Interviewer: The target is a toxin from Zetaproteobacteria: MNSFKLTAEAKTSLTNIARYTEQTWGKKQRNAYLKQLDDCFHLLGKHPTQGKERPEINPSLRSFAVGKHVVFYSEKPNMVIIVNILHQRMDFETKLSIIK

The starting antibody Fv, numbered sequentially along each chain, is: VH: QVQLQQSGPGLVKPSQTLSLTCGISGDSVGSSFAQWNWLRQSPSRGLEWLGRTMKGPGPWNDYAVSMKSRITINPDTSRNQFSLQLNSVTPEDTAVYYCARDDDRSEGEALFDMNVWGRGTLVTVSS VL: QSVLTQPPSASGTPGQRVTISCSGSSSKRGGSYMNWYQQVPGKPPKLLIYYNNRRPSGVSDRFSGSKSGTSASLAISGLQSEDEADYYCEAPIGGVMELVFGGGTKLTVL

Modelled complex:
């Protein structure tokens, strides 16, 4: 059974996305967008090769777009690590260059 | 292939509302991954991004801070278009107005950059 | 707010390499990527470079981009008369919600 875990950075990003989307759409639509993100995490846990490889950032890193955001993750045995969730206009290489 | 067709009046009186429409062919305004932008260009102010709309659980709109109090962008799925409404115009709003689409589908890179533009509509604000 | 600054003009002769700078802070730490647009007179802007240094399909490899911190550069090698146009850099401000363009650089091919 594949699963996923969020890093501390990803949890912070998700919290900021939740606050931002509530301000934009209200609570009901925020919950819908958070579910869209959660569904994406489960999809990636089940199908870890679904996302685009990002060797220019890190050989083990992949990305998958959802709404205005990009989910960055890496595959581990029997799970994926959601490394971060970044807005589409962020400089991903700069934001993610500290990944080991 | 996606194309954008702009329409709307070229002359608007001061204090009135500027209204423009951008029709879409080859894609849907309700596309989950496309973003629909309005911009303008004038000799004095250069090229300015005004705002955008995209599909979320409801419409997800972002507006330039300077325009936020006067601007509305609406998608229209039945006509497959999106509109710009700019209230209380002055001669400083005279510009060529553009609509533009962010598109990432062909490259799969999850990067959303304005790669399709309308031809532009000159709008003059004058009595 | 951050402003993107470009030289108002640049020039070169056919075959030369020309660079156009864009400086300023769309993010104080360089956390957003830079795009470049070409605008031929009478036409809408056209995406030329995205994500600092990438070319869309159909853009000549004579165009290249780079970014370091809050500074970016567009380079045009093998300059040709059809390269005579206005060039704009673009990036978000305050992170991500709002886009800003540089003032533009008019490139003249002598």
């Amino acid at each position: 059974m594949n699963s996923f875990k969020l890093t501390a950075e990803a949890k912070t990003s998700l919290t900021n996305i939740a606050r931002y989307t509530e301000q934009t759409w209200g609570k009901k639509q925020r919950n819908a967008y958070l579910k869209q993100l959660d569904d994406c995490f489960h999809l990636l846990g089940k199908h870890p090769t679904q996302g685009k490889e990002r060797p220019e950032i890190n050989p083990s890193l992949r990305s998958f777009a959802v709404g205005k955001h990009v989910v960055f993750y890496s595959e581990k045995p029997n799970m994926v690590i959601i490394v971060n969730i970044l807005h589409q206009r962020m400089d991903f290489e700069t934001k993610l260059s500290i990944i080991k | 292939q996606v194309q954008l067709q702009q329409s709307g009046p070229g002359l608007v009186k001061p204090s009135q509302t500027l209204s423009l429409t951008c029709g879409i062919s080859g894609d849907s305004v309700g596309s989950s991954f496309a973003q629909w932008n309005w911009l303008r260009q004038s000799p004095s102010r250069g090229l300015e991004w005004l705002g955008r709309t995209m599909k979320g659980p409801g419409p997800w709109n972002d507006y330039a801070v300077s325009m936020k109090s006067r601007i509305t962008i609406n998608p229209d799925t039945s006509r497959n278009q999106f509109s710009l409404q700019l209230n209380s115009v002055t001669p400083e709003d005279t510009a060529v107005y553009y609509c533009a689409r962010d598109d990432d589908r062909s490259e799969g890179e999850a990067l959303f950059d304005m790669n399709v533009w309308g031809r532009g509509t000159l709008v003059t604000v004058s009595s | 707010q951050s402003v993107l600054t470009q030289p108002p003009s640049a020039s070169g002769t056919p075959g030369q390499r020309v660079t156009i700078s864009c400086s300023g802070s769309s993010s104080k730490r360089g956390g957003s990527y830079m795009n470049w647009y070409q605008q031929v007179p009478g036409k809408p802007p056209k995406l030329l470079i995205y994500y600092n240094n990438r070319r869309p399909s159909g853009v000549s490899d004579r165009f290249s981009g780079s970014k370091s911190g809050t500074s970016a550069s567009l380079a045009i090698s093998g300059l040709q008369s059809e390269d005579e146009a206005d060039y704009y850099c673009e990036a978000p401000i305050g992170g991500v919600m709002e886009l800003v363009f540089g003032g533009g650089t008019k490139l003249t091919v002598l």

Designer: All structures and effects here are model predictions, untested by experiment.

Interviewer: What do heavy Pro59 to Phe and light Met97 to Val do?

Designer: They are predicted to diminish binding sharply. Pro59, in CDR-H2, grazes target Trp25, and Met97, in CDR-L3, rests on target Tyr20. Shorter valine may lose that contact, but no reliable pose emerges to show it.

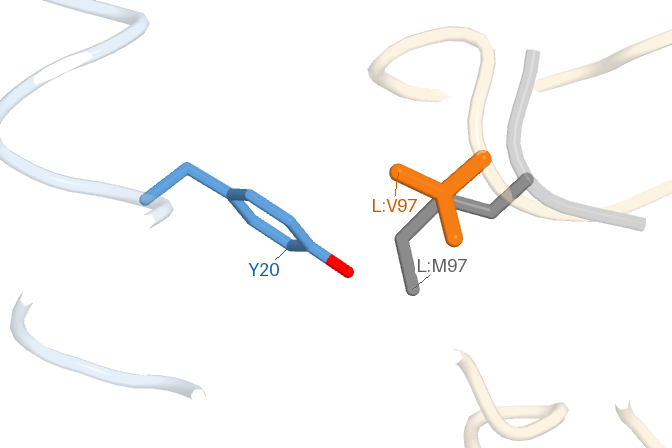
Light Met97 to Val near target Tyr20, with the old side chain gray, the new orange and target residues blue. Dashes in these pictures mark polar contacts in a single prediction; some don't hold up in repeat predictions, and the text doesn't count them.

Interviewer: And heavy Pro59 to Ala, heavy Ala110 to Ile and light Tyr33 to Phe?

Designer: This variant is predicted to diminish binding greatly, leaving its placement uncertain. Ala110, in CDR-H3, sits against target Val70. Light Tyr33, in CDR-L1, hydrogen-bonds to the backbone of target Gln88, and phenylalanine has no hydroxyl to offer.

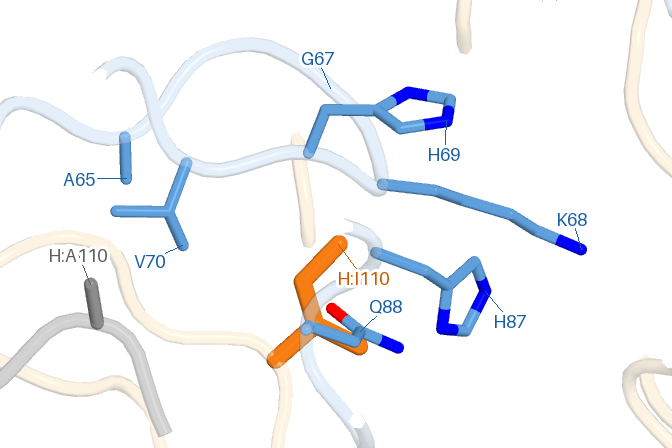
Heavy Ala110 to Ile, overlaid on the baseline pose near target Ala65 and Val70.

Interviewer: Heavy Pro59 to Met with light Ser32 to Lys?

Designer: The pair is predicted to diminish binding steeply, with no dependable pose. Ser32 skims target Arg89, Met90 and Asp91. Each Pro59 replacement so far removes a rigid ring that may shape CDR-H2, though none comes alone.

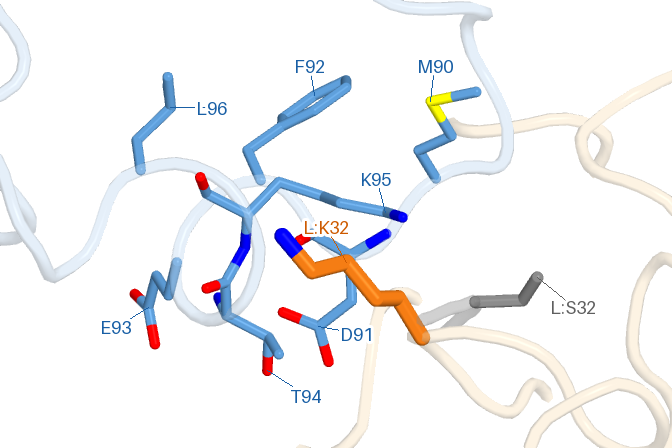
Light Ser32 to Lys, overlaid on the baseline pose near target Met90 and Asp91.

Interviewer: What about heavy Trp60 to Tyr and light Val96 to Gly?

Designer: They are predicted to diminish binding. Trp60 lies against target Trp25, Tyr33 and Lys68, and Val96 against target His87. Both replacements offer less packing surface, though the new arrangement is unclear.

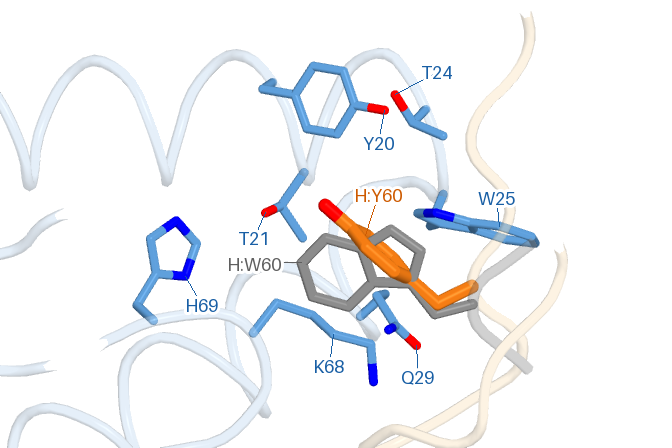
Heavy Trp60 to Tyr near target Trp25 and Lys68.

Interviewer: Heavy Glu109 to Asp with light Gly30 to Arg?

Designer: These are also predicted to diminish binding. Glu109 bonds to target Arg54 through its backbone, which aspartate shares, and Gly30 only brushes target Asp91 and Thr94. Without a trustworthy pose, the contacts don't explain the decline.

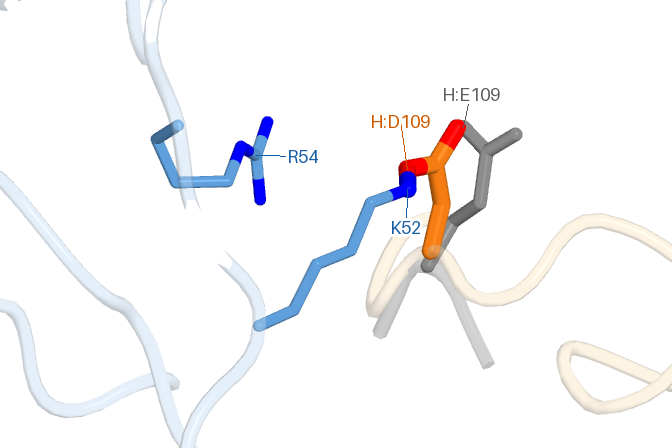
Heavy Glu109 to Asp near target Lys52 and Arg54.

Interviewer: Suppose heavy Gln35 to Ile joins heavy Trp60 to Tyr and light Val96 to Gly?

Designer: The trio is predicted to diminish binding heavily, more than the pair alone. The pose is unresolved, but the extra cost may reflect Gln35's hydrogen bond from CDR-H1 to target Gln88, which isoleucine's side chain cannot make.

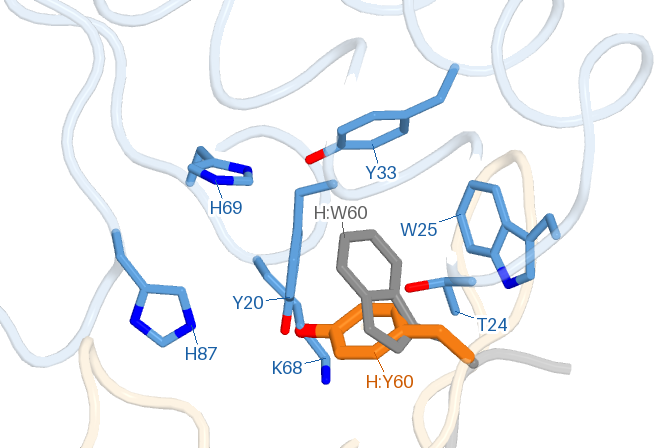
Heavy Trp60 to Tyr, overlaid on the baseline pose near target Trp25, Tyr33 and Lys68.

Interviewer: How about heavy Gly56 to Trp, Pro59 to Tyr and Leu111 to Ile?

Designer: They are predicted to diminish binding markedly, with no settled pose. Gly56 has no stable target contact, while Leu111 leans on target Phe92. Two new aromatics might distort CDR-H2, or isoleucine might fit less well.

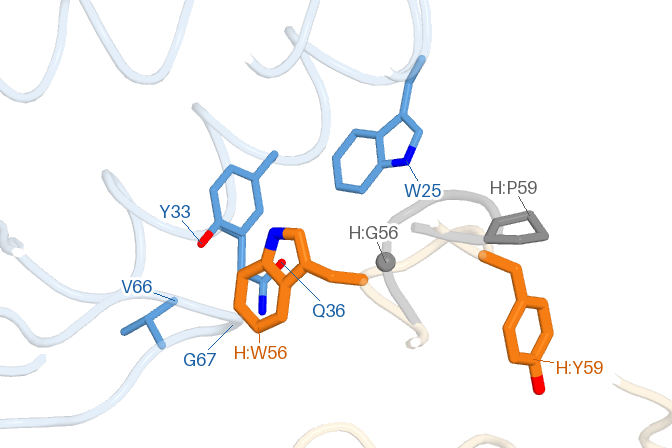
Heavy Gly56 to Trp and Pro59 to Tyr, overlaid on the baseline pose near target Trp25 and Tyr33.

Interviewer: Heavy Gly56 to Asn, with light Glu90 to Ile and Ala91 to Gly?

Designer: That set is predicted to diminish binding severely. Glu90, in CDR-L3, forms a salt bridge with target Arg89, which Ala91 just touches. Removing the charge is a plausible cause, although the new pose is uncertain.

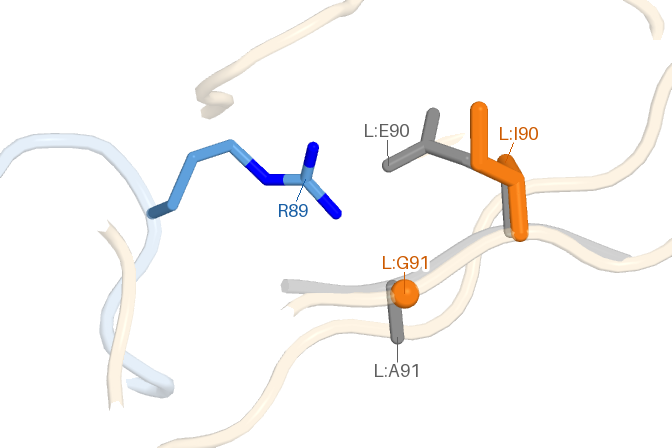
Light Glu90 to Ile and Ala91 to Gly, overlaid on the baseline pose near target Arg89.

Interviewer: And heavy Met54 to Tyr with Gly56 to Trp?

Designer: Both together are predicted to diminish binding greatly, without a credible pose. Flexible Met54 fits against target Gly67 and Lys68, where a ring may not. Every Gly56 replacement so far accompanies a decline, so the loop may also need glycine's backbone freedom.

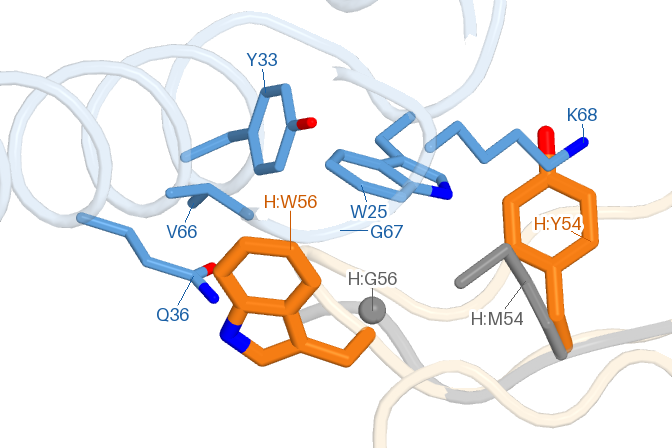
Heavy Met54 to Tyr and Gly56 to Trp, overlaid on the baseline pose near target Gly67 and Lys68.

Interviewer: Heavy Gly58 to Ser and Trp60 to Lys?

Designer: They are predicted to diminish binding sharply, and placement is again unclear. Gly58 only grazes target Gln29. Lysine gives up Trp60's aromatic packing and could bring positive charge beside target Lys68.

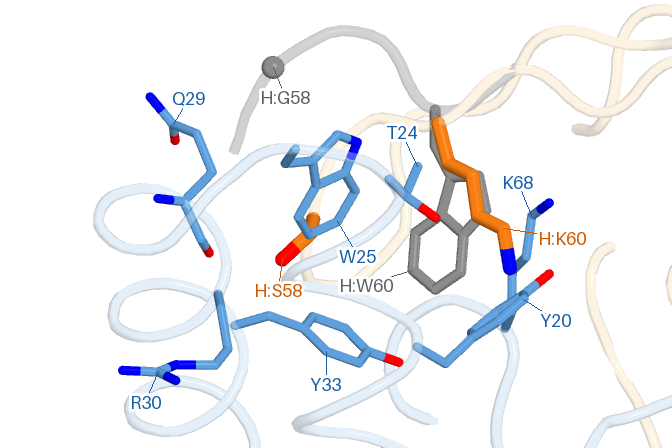
Heavy Gly58 to Ser and Trp60 to Lys, overlaid on the baseline pose near target Trp25, Gln29 and Lys68.

Interviewer: What about heavy Gly108 to Asp, heavy Ala110 to Thr and light Ser32 to Tyr?

Designer: This variant is predicted to boost binding greatly and becomes the baseline. Gly108 hardly reaches target Lys52, whereas Asp108 forms a salt bridge with target Arg54. Thr110 hydrogen-bonds to that arginine while keeping alanine's contact with target Val70, and Tyr32 settles against target Met90.

Heavy Glu107 also gains a backbone bond to target Lys52, though light Tyr33 loses its bond to target Gln88. Better charge pairing and packing probably help, but no single mutation can take the credit.

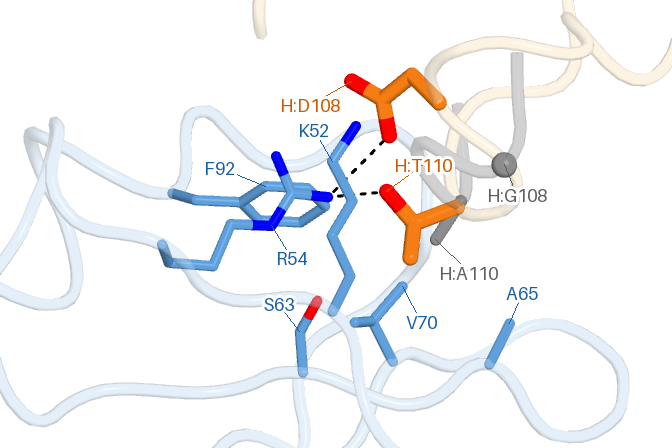
Heavy Gly108 to Asp and Ala110 to Thr near target Lys52, Arg54 and Val70.

Interviewer: From there, heavy Gly58 to Ile and light Gly31 to Lys?

Designer: They are predicted to leave binding about unchanged, so neither is kept. Ile58 adds packing on target Lys28 and Gln29 and a backbone bond to the latter, perhaps offset by heavy Pro57 leaving target Tyr33. Lys31 preserves glycine's backbone bond to target Asp91.

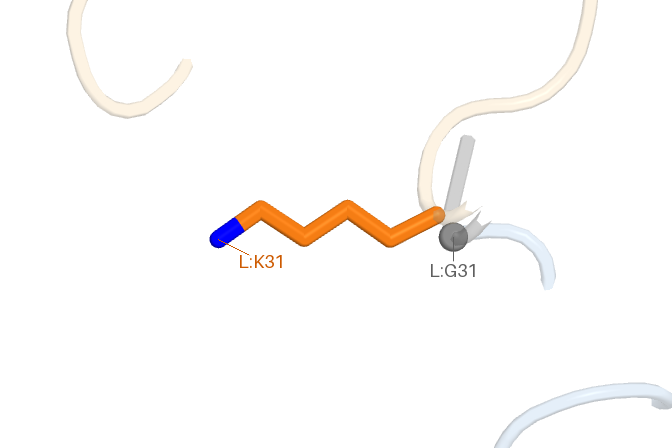
Light Gly31 to Lys, with no target residue close enough to draw.

Interviewer: Heavy Thr110 to Lys, with light Arg54 to Thr and Leu99 to Asn?

Designer: These are predicted to diminish binding steeply, with no reliable pose. Threonine removes the possible repulsion between light Arg54 and target Arg54, but Lys110 may put a positive charge where Thr110 bonds to that target residue. Leu99 has only marginal contact with target Arg89.

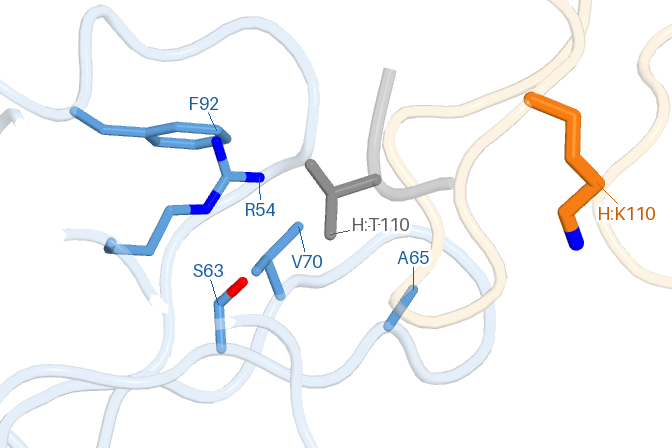
Heavy Thr110 to Lys, overlaid on the baseline pose near target Arg54 and Val70.

Interviewer: Heavy Trp60 to Phe, heavy Glu107 to Tyr and light Val96 to Leu?

Designer: The combination is predicted to diminish binding heavily. Phe60 keeps target Trp25 and Tyr33 but trades Lys68 for Gln29. Tyr107 loses the backbone bond to target Lys52, and Leu96 loses the packing on target His87.

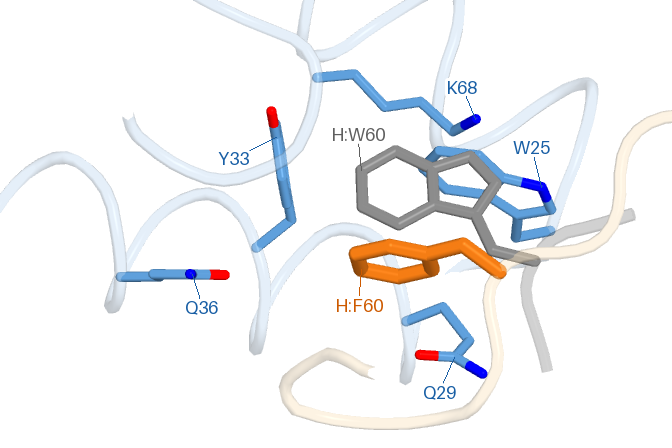
Heavy Trp60 to Phe near target Trp25, Gln29, Tyr33 and Lys68.

Interviewer: And heavy Asp113 to Trp with light Tyr51 to Lys?

Designer: They are predicted to diminish binding markedly. Tyr51, in CDR-L2, hydrogen-bonds to the backbone of target Phe92 and Glu93, and Asp113 brushes target Arg89. Neither replacement holds a contact. Heavy Gln35 and Phe112 also release target Gln88, and new bonds from heavy Asp102 and Asp104 apparently cannot compensate.

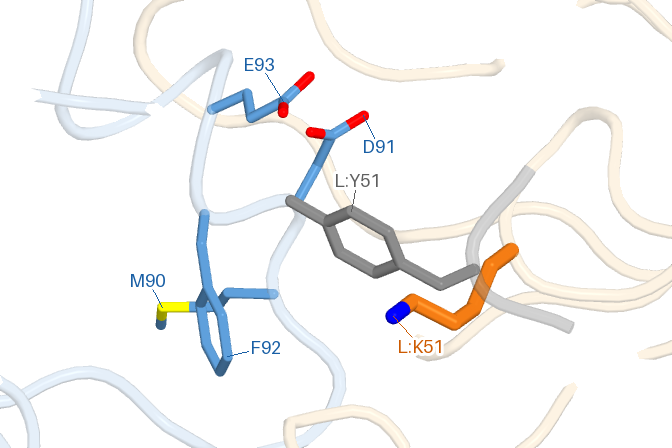
Light Tyr51 to Lys near target Phe92 and Glu93.

Interviewer: Heavy Trp60 to Tyr with light Arg54 to Leu?

Designer: This pair is predicted to diminish binding. Leu54 removes the like charge near target Arg54 but makes no contact. Tyr60, like phenylalanine, retains target Trp25 and Tyr33 yet loses Lys68, suggesting that tryptophan's larger ring spans this patch better.

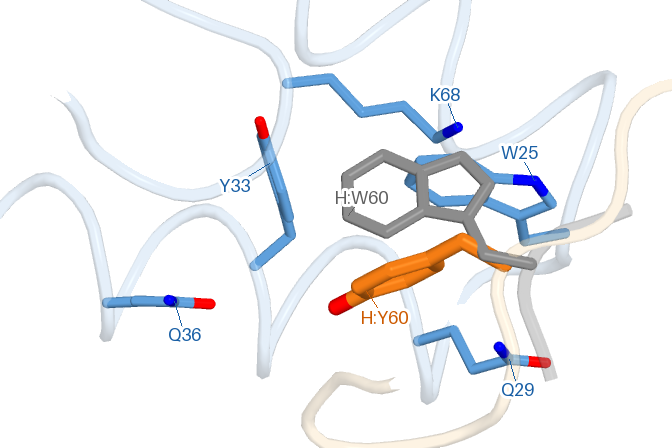
Heavy Trp60 to Tyr near target Trp25, Tyr33 and Lys68.

Interviewer: What about light Gly95 to Pro and Val96 to Gly?

Designer: They are predicted to boost binding, and both enter the baseline. Gly95 has no stable contact, whereas Pro95 packs against target Tyr20. Gly96 gives up target His87, which light Met97 now contacts. Proline beside glycine may reshape CDR-L3, so the earlier declines involving Gly96 need not condemn it.

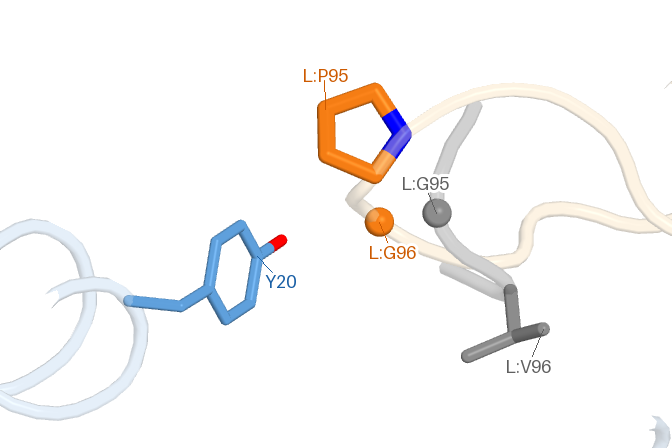
Light Gly95 to Pro and Val96 to Gly near target Tyr20, with the old binder overlaid on the new pose.

Interviewer: Which design is best overall?

Designer: That one, combining heavy Asp108 and Thr110 with light Tyr32, Pro95 and Gly96. It has a confidently modelled interface and is predicted to bind far better than the start: VH: QVQLQQSGPGLVKPSQTLSLTCGISGDSVGSSFAQWNWLRQSPSRGLEWLGRTMKGPGPWNDYAVSMKSRITINPDTSRNQFSLQLNSVTPEDTAVYYCARDDDRSEDETLFDMNVWGRGTLVTVSS VL: QSVLTQPPSASGTPGQRVTISCSGSSSKRGGYYMNWYQQVPGKPPKLLIYYNNRRPSGVSDRFSGSKSGTSASLAISGLQSEDEADYYCEAPIGPGMELVFGGGTKLTVL

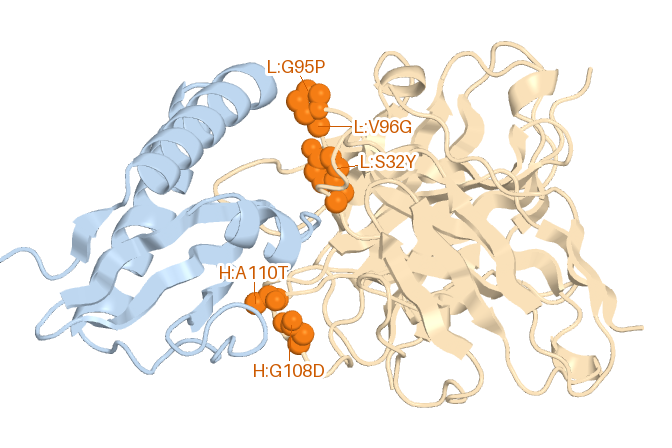
The final complex, with the target pale blue, the binder pale orange and mutated side chains as orange spheres.

Interviewer: So what does this target want?

Designer: The predictions favor acidic partners for its basic residues: heavy Asp108 for target Arg54, heavy Asp62 for target Lys68 and light Glu90 for target Arg89. Heavy 110 suits a small polar side chain, and heavy Gln35 supplies a hydrogen bond to target Gln88.

They also favor rings: heavy Trp60 across target Trp25, Tyr33 and Lys68, light Pro95 on target Tyr20, and light tyrosines 32, 33 and 51 along target Arg89 to Phe92.

They argue against shrinking heavy Trp60, replacing heavy Gly56 or Pro59, and putting lysine at heavy 110 or light 51. Because the mutations come in groups, each individual preference remains an inference.